Shaping a nanobody to fit Tim21

How does a binder grip a surface built mostly from β-strands, where greasy side chains lie among polar and charged ones? This site on Tim21, a subunit of the mitochondrial inner membrane import translocase from rosid plants, poses that problem: covering nonpolar surface pays, but polar groups stripped of water need new partners.

Target sequence: MFVAGYKIFNKALKRVQDDAQVRMRVGYPITGYGQESRNRAARQRIPNRIWHDEEGVEHVEVNFYIRGPHGAGKVFAEMFNDQADKQWKYTYLIVQIQAPSQAQLILESYLPSYNAAN

Starting nanobody sequence: QVQLQESGGGLVQAGGSLRLSCAASGGTIERMILAWFRQAPGKAREFAAGISFPGDFTDYEDSVKGRFTISRDNAKNTMYLQMNSLKPEDTAVYYCAAEKLRGLEVRFRADDFDYWGKGTQVTVSS

Co-folded model of the target and the binder:
């Protein structure tokens, strides 16, 4: 059985691959991989964290690298499984462009219901 | 509402070091864009250093690169500015600021920040 981390990786990568700002910065096609390594198997492992919050909602964090013909970056994503409709929704999806020049792009942000401090 | 309080300012000789702290209460700063701004006498407030969630994306004003290091400790809900090799030109009131993670690109613009501390004076004598 695949862990929810692989599902969330695929969702996040597709959203990143389809983003106009990311494509303008790194080109297309865009490939995703889990870590910088010459070992192919190690590159395909996607760092992830799965946890449940105090209300029992499942959260999945993934981190991965992307590379295009003209640049590269790192992707940070967290999704949660909304109890109201059983759909996966972003807490955030952020792309840190590392080449050709640094930028941090906020592709998705889901603020109000998650931030109980306010 | 997040509330921010700076500490660690003071008088120091040129070449010295100071570490500023920005403690937050009333909410967590873990998933925020954070920055230090400074205002020298008779000048406009200017960006000094910024750090953003996630992956600790950082940026620095050119005049402080290599001398200042911004960091945060999420467990203590606190941001820091380590200032080394201080110069008289670094004399200013230093403000910490925070904004929620929103928008399309992180830019560390003063107008985008939601929460501000009251400032701490740093004075560097020659």
């Amino acid at each position: 059985m695949f862990v929810a981390g692989y599902k969330i990786f695929n969702k996040a990568l597709k959203r990143v691959q389809d983003d106009a700002q990311v494509r303008m910065r790194v080109g297309y096609p865009i490939t995703g991989y889990g870590q910088e390594s010459r070992n192919r198997a190690a590159r395909q492992r996607i760092p992830n964290r799965i946890w449940h919050d105090e209300e029992g909602v499942e959260h999945v964090e993934v981190n991965f690298y992307i590379r295009g013909p003209h640049g590269a970056g790192k992707v940070f994503a967290e999704m949660f499984n909304d109890q109201a409709d059983k759909q996966w929704k972003y807490t955030y999806l952020i792309v840190q462009i590392q080449a050709p020049s640094q930028a941090q792009l906020i592709l998705e942000s889901y603020l109000p219901s998650y931030n109980a401090a306010n | 509402q997040v509330q921010l309080q700076e500490s660690g300012g003071g008088l120091v000789q040129a070449g010295g070091s100071l570490r500023l702290s920005c403690a937050a209460s009333g909410g967590t700063i873990e998933r925020m864009i954070l920055a230090w701004f400074r205002q020298a006498p008779g000048k406009a407030r200017e960006f000094a250093a910024g750090i953003s969630f996630p992956g600790d994306f950082t940026d620095y004003e050119d005049s402080v690169k290599g001398r200042f290091t911004i960091s945060r400790d999420n467990a203590k809900n606190t941001m820091y500015l380590q200032m080394n090799s201080l110069k008289p030109e670094d004399t200013a009131v230093y403000y910490c600021a925070a904004e929620k993670l929103r928008g399309l690109e992180v830019r560390f613009r003063a107008d985008d920040f939601d929460y501000w501390g009251k400032g701490t004076q740093v004075t560097v004598s020659s």

Residues are numbered sequentially along each chain, not by an antibody scheme. Every structure and change in binding here is predicted, not measured.

At the start, the binder's CDR2 residues F53, P54 and F57 rest on the strands. In CDR3, L101 lies against target I94 and I106, while L104 and V106 form backbone hydrogen bonds with target I106 and Q104, respectively. Salt bridges join binder R31 to target E78 and binder E105 to target R25. Each design below edits the baseline, meaning the best nanobody so far.

1. Do F57Y and Y115N tend to improve or spoil binding? They are predicted to do neither, so the baseline stays. Tyrosine keeps an aromatic ring against target A103 and Q104, trading contact with Q102 for Q96. Binder position 115 has no steady contact before or after.

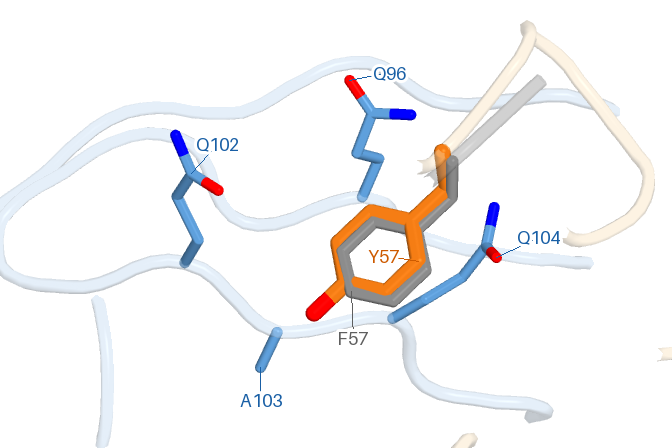
F57Y is shown near target Q96, Q102, A103 and Q104, with the old side chain gray, the new one orange and the target's residues blue. Throughout, dashed lines are the polar contacts of just the one model drawn; the text goes by what most predictions agree on, which may be fewer bonds.

2. Would F57L with K100I be preferred over the baseline? No, the baseline is predicted to bind better. Leucine only grazes target Q96 and Q104, where the ring covered Q102 through Q104. That lost coverage is a plausible cause, though the edit at binder position 100, which lacks steady contact, could act indirectly.

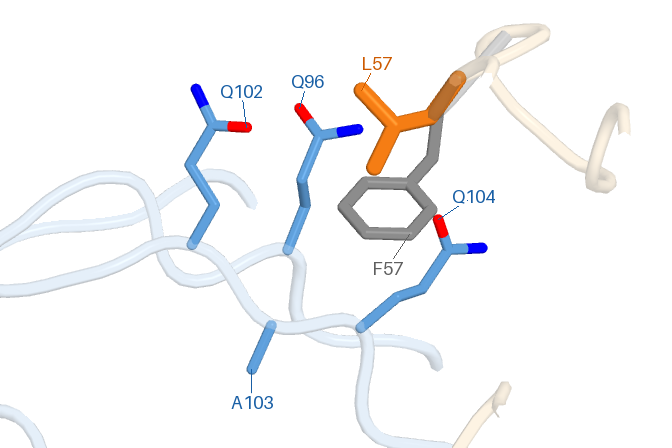
F57L is shown with target Q96, Q102, A103 and Q104.

3. Would F53L and F57Y hurt how this binder sticks? Yes, they are predicted to hurt badly. The design cannot be placed reliably on the target, so its contacts are unknown. Since F57Y is tolerated in design 1, suspicion falls on removing the F53 ring from target Y92 and I94.

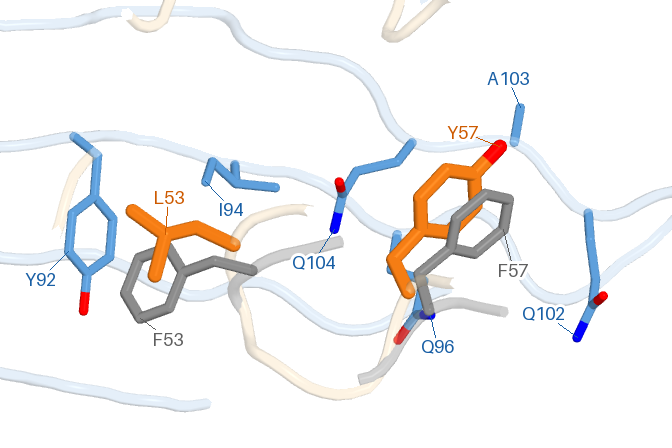
F53L and F57Y appear with target Y92, I94, Q96 and Q104.

4. How do G55S and R102F affect the favourability of binding? It goes down in the prediction. Serine loses glycine's faint contact with target F76 and Q96. Phenylalanine reaches target L111, whereas arginine only brushed I106. These contacts do not readily explain the decline.

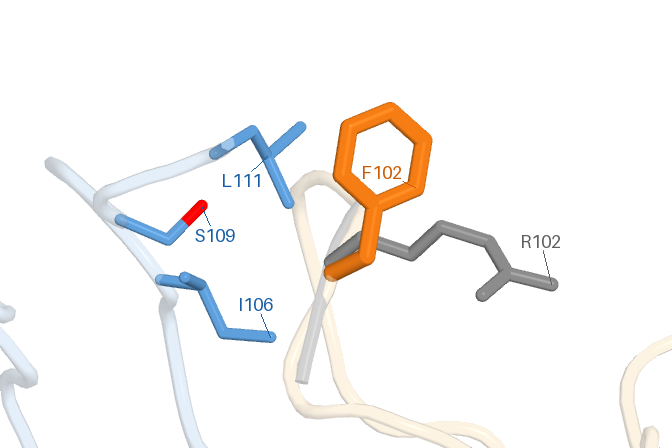
R102F is shown with target I106, S109 and L111.

5. Are F53W and E105R likely to be harmful? Yes, they are expected to be very harmful, and no dependable bound structure emerges. E105R replaces the salt-bridge partner of target R25 with a like charge, while tryptophan may crowd target Y92 and I94. Either could be responsible.

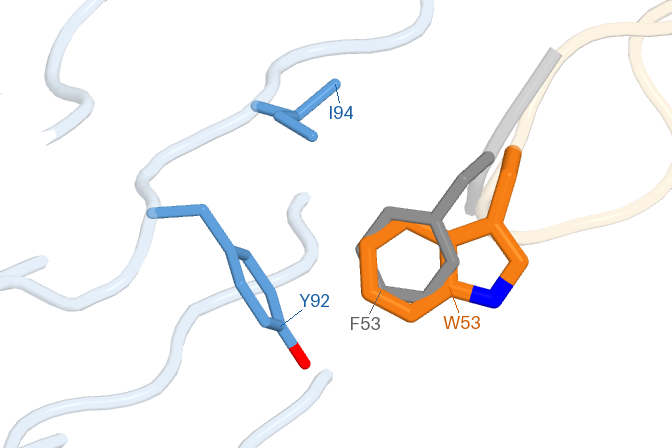
F53W appears beside target Y92 and I94.

6. Do F57Y and L104G hurt binding? No, they are predicted to help, and both enter the baseline. Y57 adds target Q96 while keeping Q102, A103 and Q104. G104 retains the backbone hydrogen bond to target I106, which needs no side chain, although binder L101 leaves target I94. Glycine may ease the loop's fit, but neither edit is tested alone.

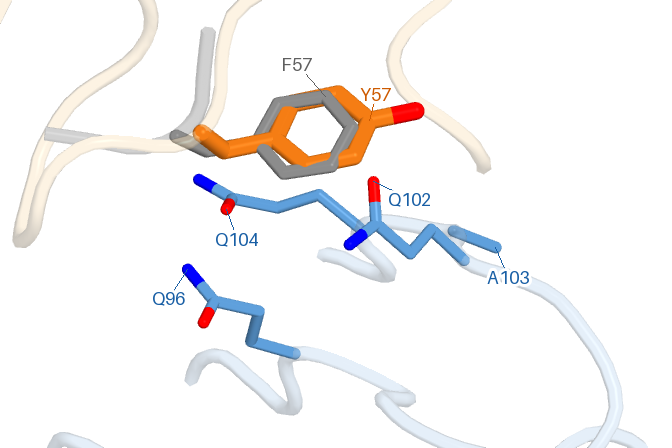
F57Y is shown with target Q96, Q102, A103 and Q104.

7. Do G27A and V106H tend to improve or spoil binding? They spoil it in the prediction. Histidine keeps the backbone bond and side-chain contact with target Q104, but loses valine's contact with target I106, which binder L101 also leaves. Uncovering that greasy residue may be the cost. Binder position 27 makes no steady contact either way.

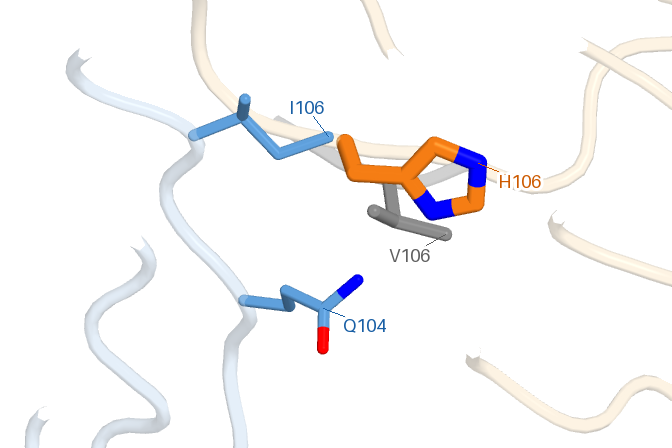
V106H appears with target Q104 and I106.

8. Would Y57A with R102Q be preferred for engaging the target? No, the baseline is expected to bind better. Alanine only skims target Q96 and Q104, giving up tyrosine's broad coverage, while glutamine touches target I106 and S109 as lightly as arginine does. As in design 2, the missing ring is the likelier explanation.

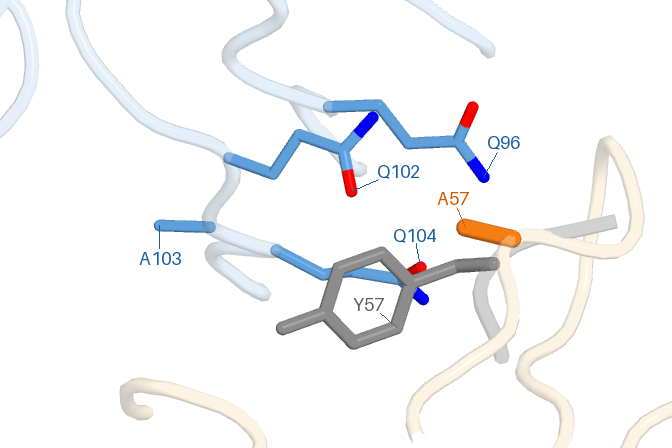
Y57A is shown with target Q96, Q102, A103 and Q104.

9. Would M32S and S52N hurt how the binder sticks? Yes, the predicted loss is large. Yet S32 gains a hydrogen bond to target Y114, and N52 keeps serine's bond to target Q104 while adding packing. Binder Y57 loses target A103, which hardly explains so large a drop. The edits may disturb how the loops are supported.

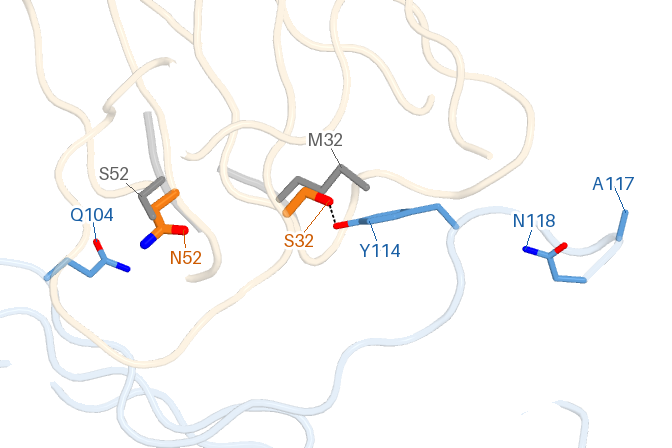
M32S and S52N appear with target Q104, Y114, A117 and N118.

10. How is the favourability of binding affected by F53M and Y57M? It is computed to fall. M53 keeps target Y92 but loses I94 and the backbone bond to Q104. M57 keeps target Q96 and Q104 but loses Q102 and A103. Flexible chains seem poor substitutes for flat rings here, despite new contacts from binder R31 and P54.

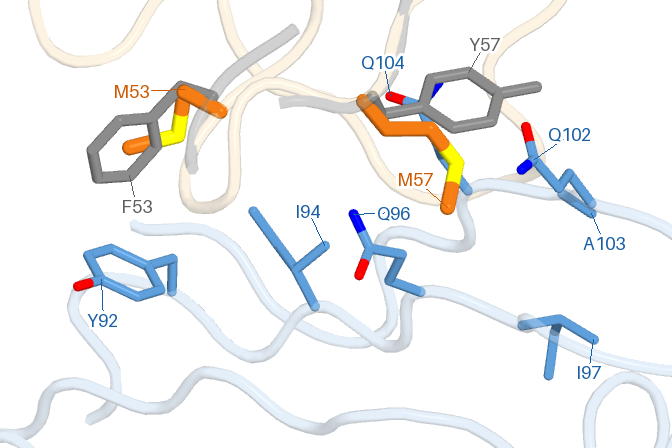
F53M and Y57M are shown with target Y92, I94, Q96 and Q102 through Q104.

11. Are F53H and G55A likely to be harmful? Yes, harm is predicted. Histidine only brushes target I94, losing Y92 and the backbone bond to Q104. A55 gains contact with target F76 and a backbone bond to Q96, but binder P54 and Y57 lose those respective partners. One residue's gain can come with a neighbour's loss.

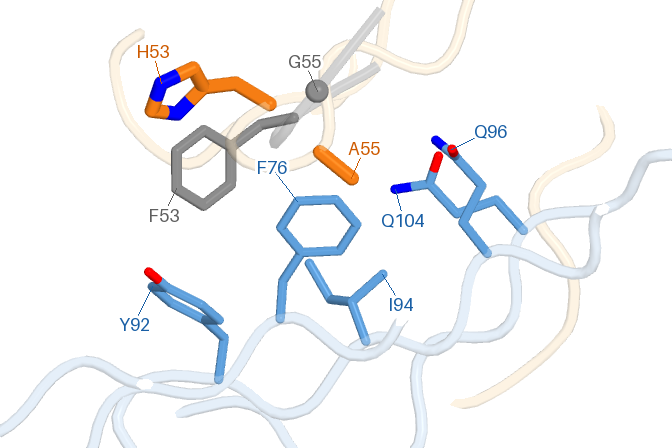
F53H and G55A appear with target F76, Y92, I94, Q96 and Q104.

12. Do P54H and Y57F hurt binding? No, predicted binding is essentially unchanged, and the baseline stays. H54 keeps target F76, swaps I94 for Y92, and makes a backbone bond to Q104 as binder F53 loses its own. F57 keeps all of tyrosine's partners, suggesting that the hydroxyl matters little.

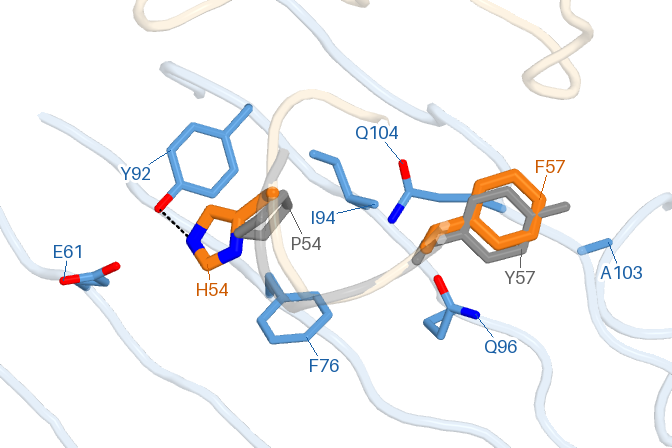
P54H and Y57F are shown with target F76, Y92, I94, Q96 and Q104.

13. Do L101I and Y115F improve or spoil binding? The prediction suggests neither, so they are not kept. Isoleucine covers target I106 as leucine does, and exchanges a backbone bond to target S109 for packing against it. Binder position 115 again lacks a steady partner.

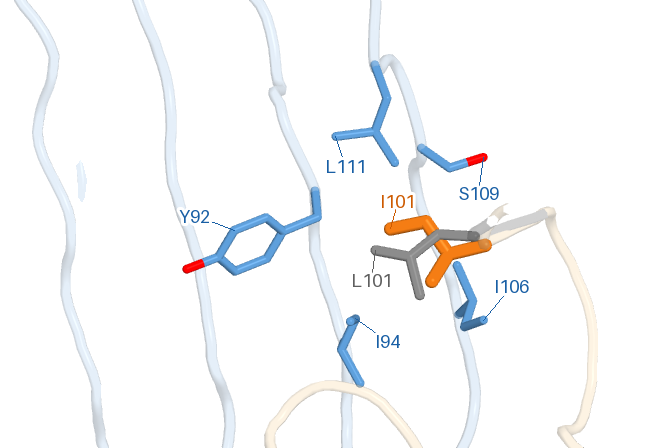
L101I appears with target I94, I106 and S109.

14. Would S52G with K100R be preferred over the baseline? Yes, this design is predicted to bind better and becomes the baseline. Glycine gives up serine's hydrogen bond to target Q104, and binder position 100 has no steady contact as lysine or arginine. The contacts do not explain the gain, and neither edit can claim it alone.

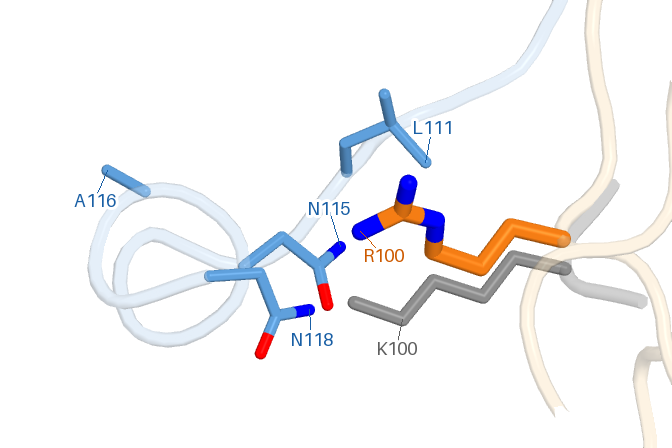
K100R is shown with target L111, N115, A116 and N118.

15. Would Y57F and Y115W hurt how the binder sticks? No, no real effect is predicted, and the baseline stays. Phenylalanine lets go of target Q96 but still lies across Q102, A103 and Q104. Even tryptophan finds no lasting contact from binder position 115.

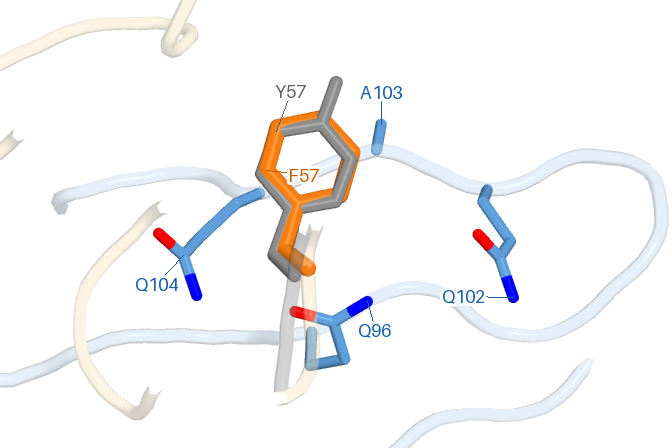
Y57F appears with target Q96, Q102, A103 and Q104.

16. How do Y57F and V106T affect the favourability of binding? It is about the same in the prediction, so neither is kept. The ring retains its partners. Threonine, branched like valine, preserves the backbone bond to target Q104 and adds another hydrogen bond to it, perhaps offsetting lost contact with target I106.

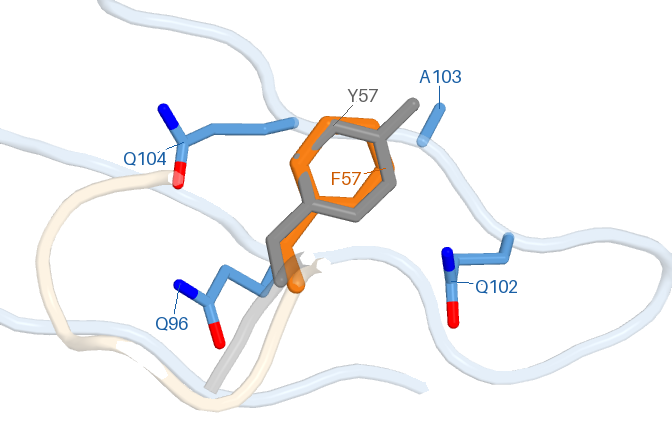
Y57F is shown with target Q96, Q102, A103 and Q104.

17. Are F53H and Y57F likely to be harmful? Yes, weaker binding is expected. F57 holds the same contacts, but H53 loses target Y92 and I94, keeping only its backbone bond to Q104. With Y57F repeatedly tolerated, the likely reason is that the smaller, more polar histidine suits this greasy patch poorly.

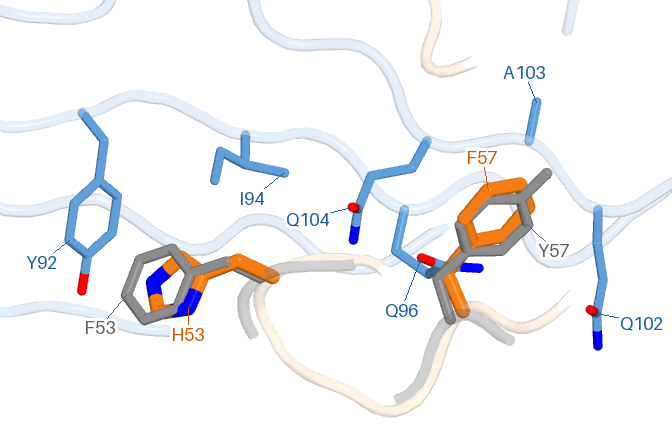
F53H and Y57F appear with target Y92, I94, Q96 and Q104.

18. Do G103V and F113M hurt binding? No, they are predicted to help, and both are kept. Glycine only grazes target I106 and S109, whereas valine settles against target L107 and E108. Covering more of that strand plausibly helps, although F113M, with no steady contact before or after, may contribute indirectly.

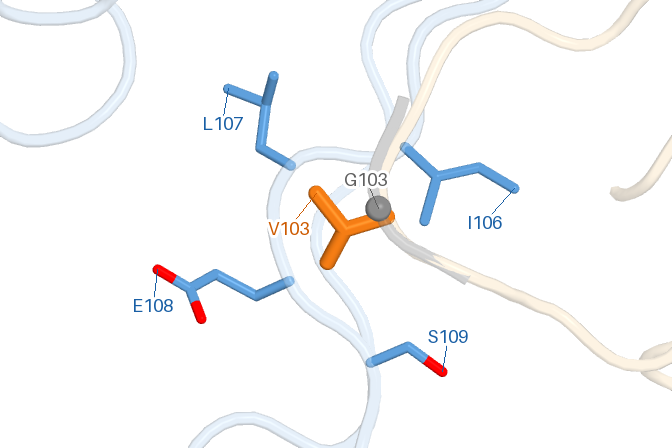
G103V is shown with target I106, L107, E108 and S109.

Design 18 is the best overall and is predicted to bind far better than the starting nanobody. It carries S52G, F57Y, K100R, G103V, L104G and F113M.

Final sequence: QVQLQESGGGLVQAGGSLRLSCAASGGTIERMILAWFRQAPGKAREFAAGIGFPGDYTDYEDSVKGRFTISRDNAKNTMYLQMNSLKPEDTAVYYCAAERLRVGEVRFRADDMDYWGKGTQVTVSS

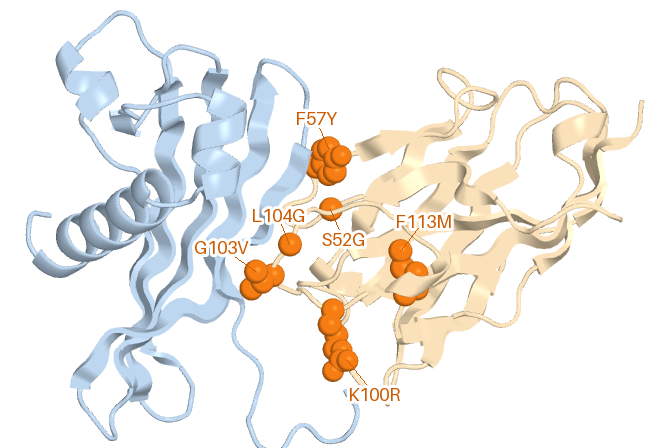
The final complex shows the target in pale blue and the binder in pale orange, with side chains that differ from the start as orange spheres.

What does this target want from a binder? In CDR2, the predictions favor phenylalanine at 53 against target Y92 and I94, and tyrosine or phenylalanine at 57 across target Q102 through Q104. Proline or histidine at binder position 54 can cover target F76.

In CDR3, they favor backbone pairing from binder G104 and V106 to target I106 and Q104, with threonine tolerated in place of that valine. Leucine or isoleucine at binder position 101 covers target I106, and the best design extends along the strand with V103. It also retains the salt bridges from binder R31 and E105 to target E78 and R25.

The predictions disfavor designs that replace binder F53, remove the ring at 57, reverse the charge at 105, put histidine at 106, enlarge G55, or combine M32S with S52N. Because the edits come in pairs, each preference for a single position remains an inference.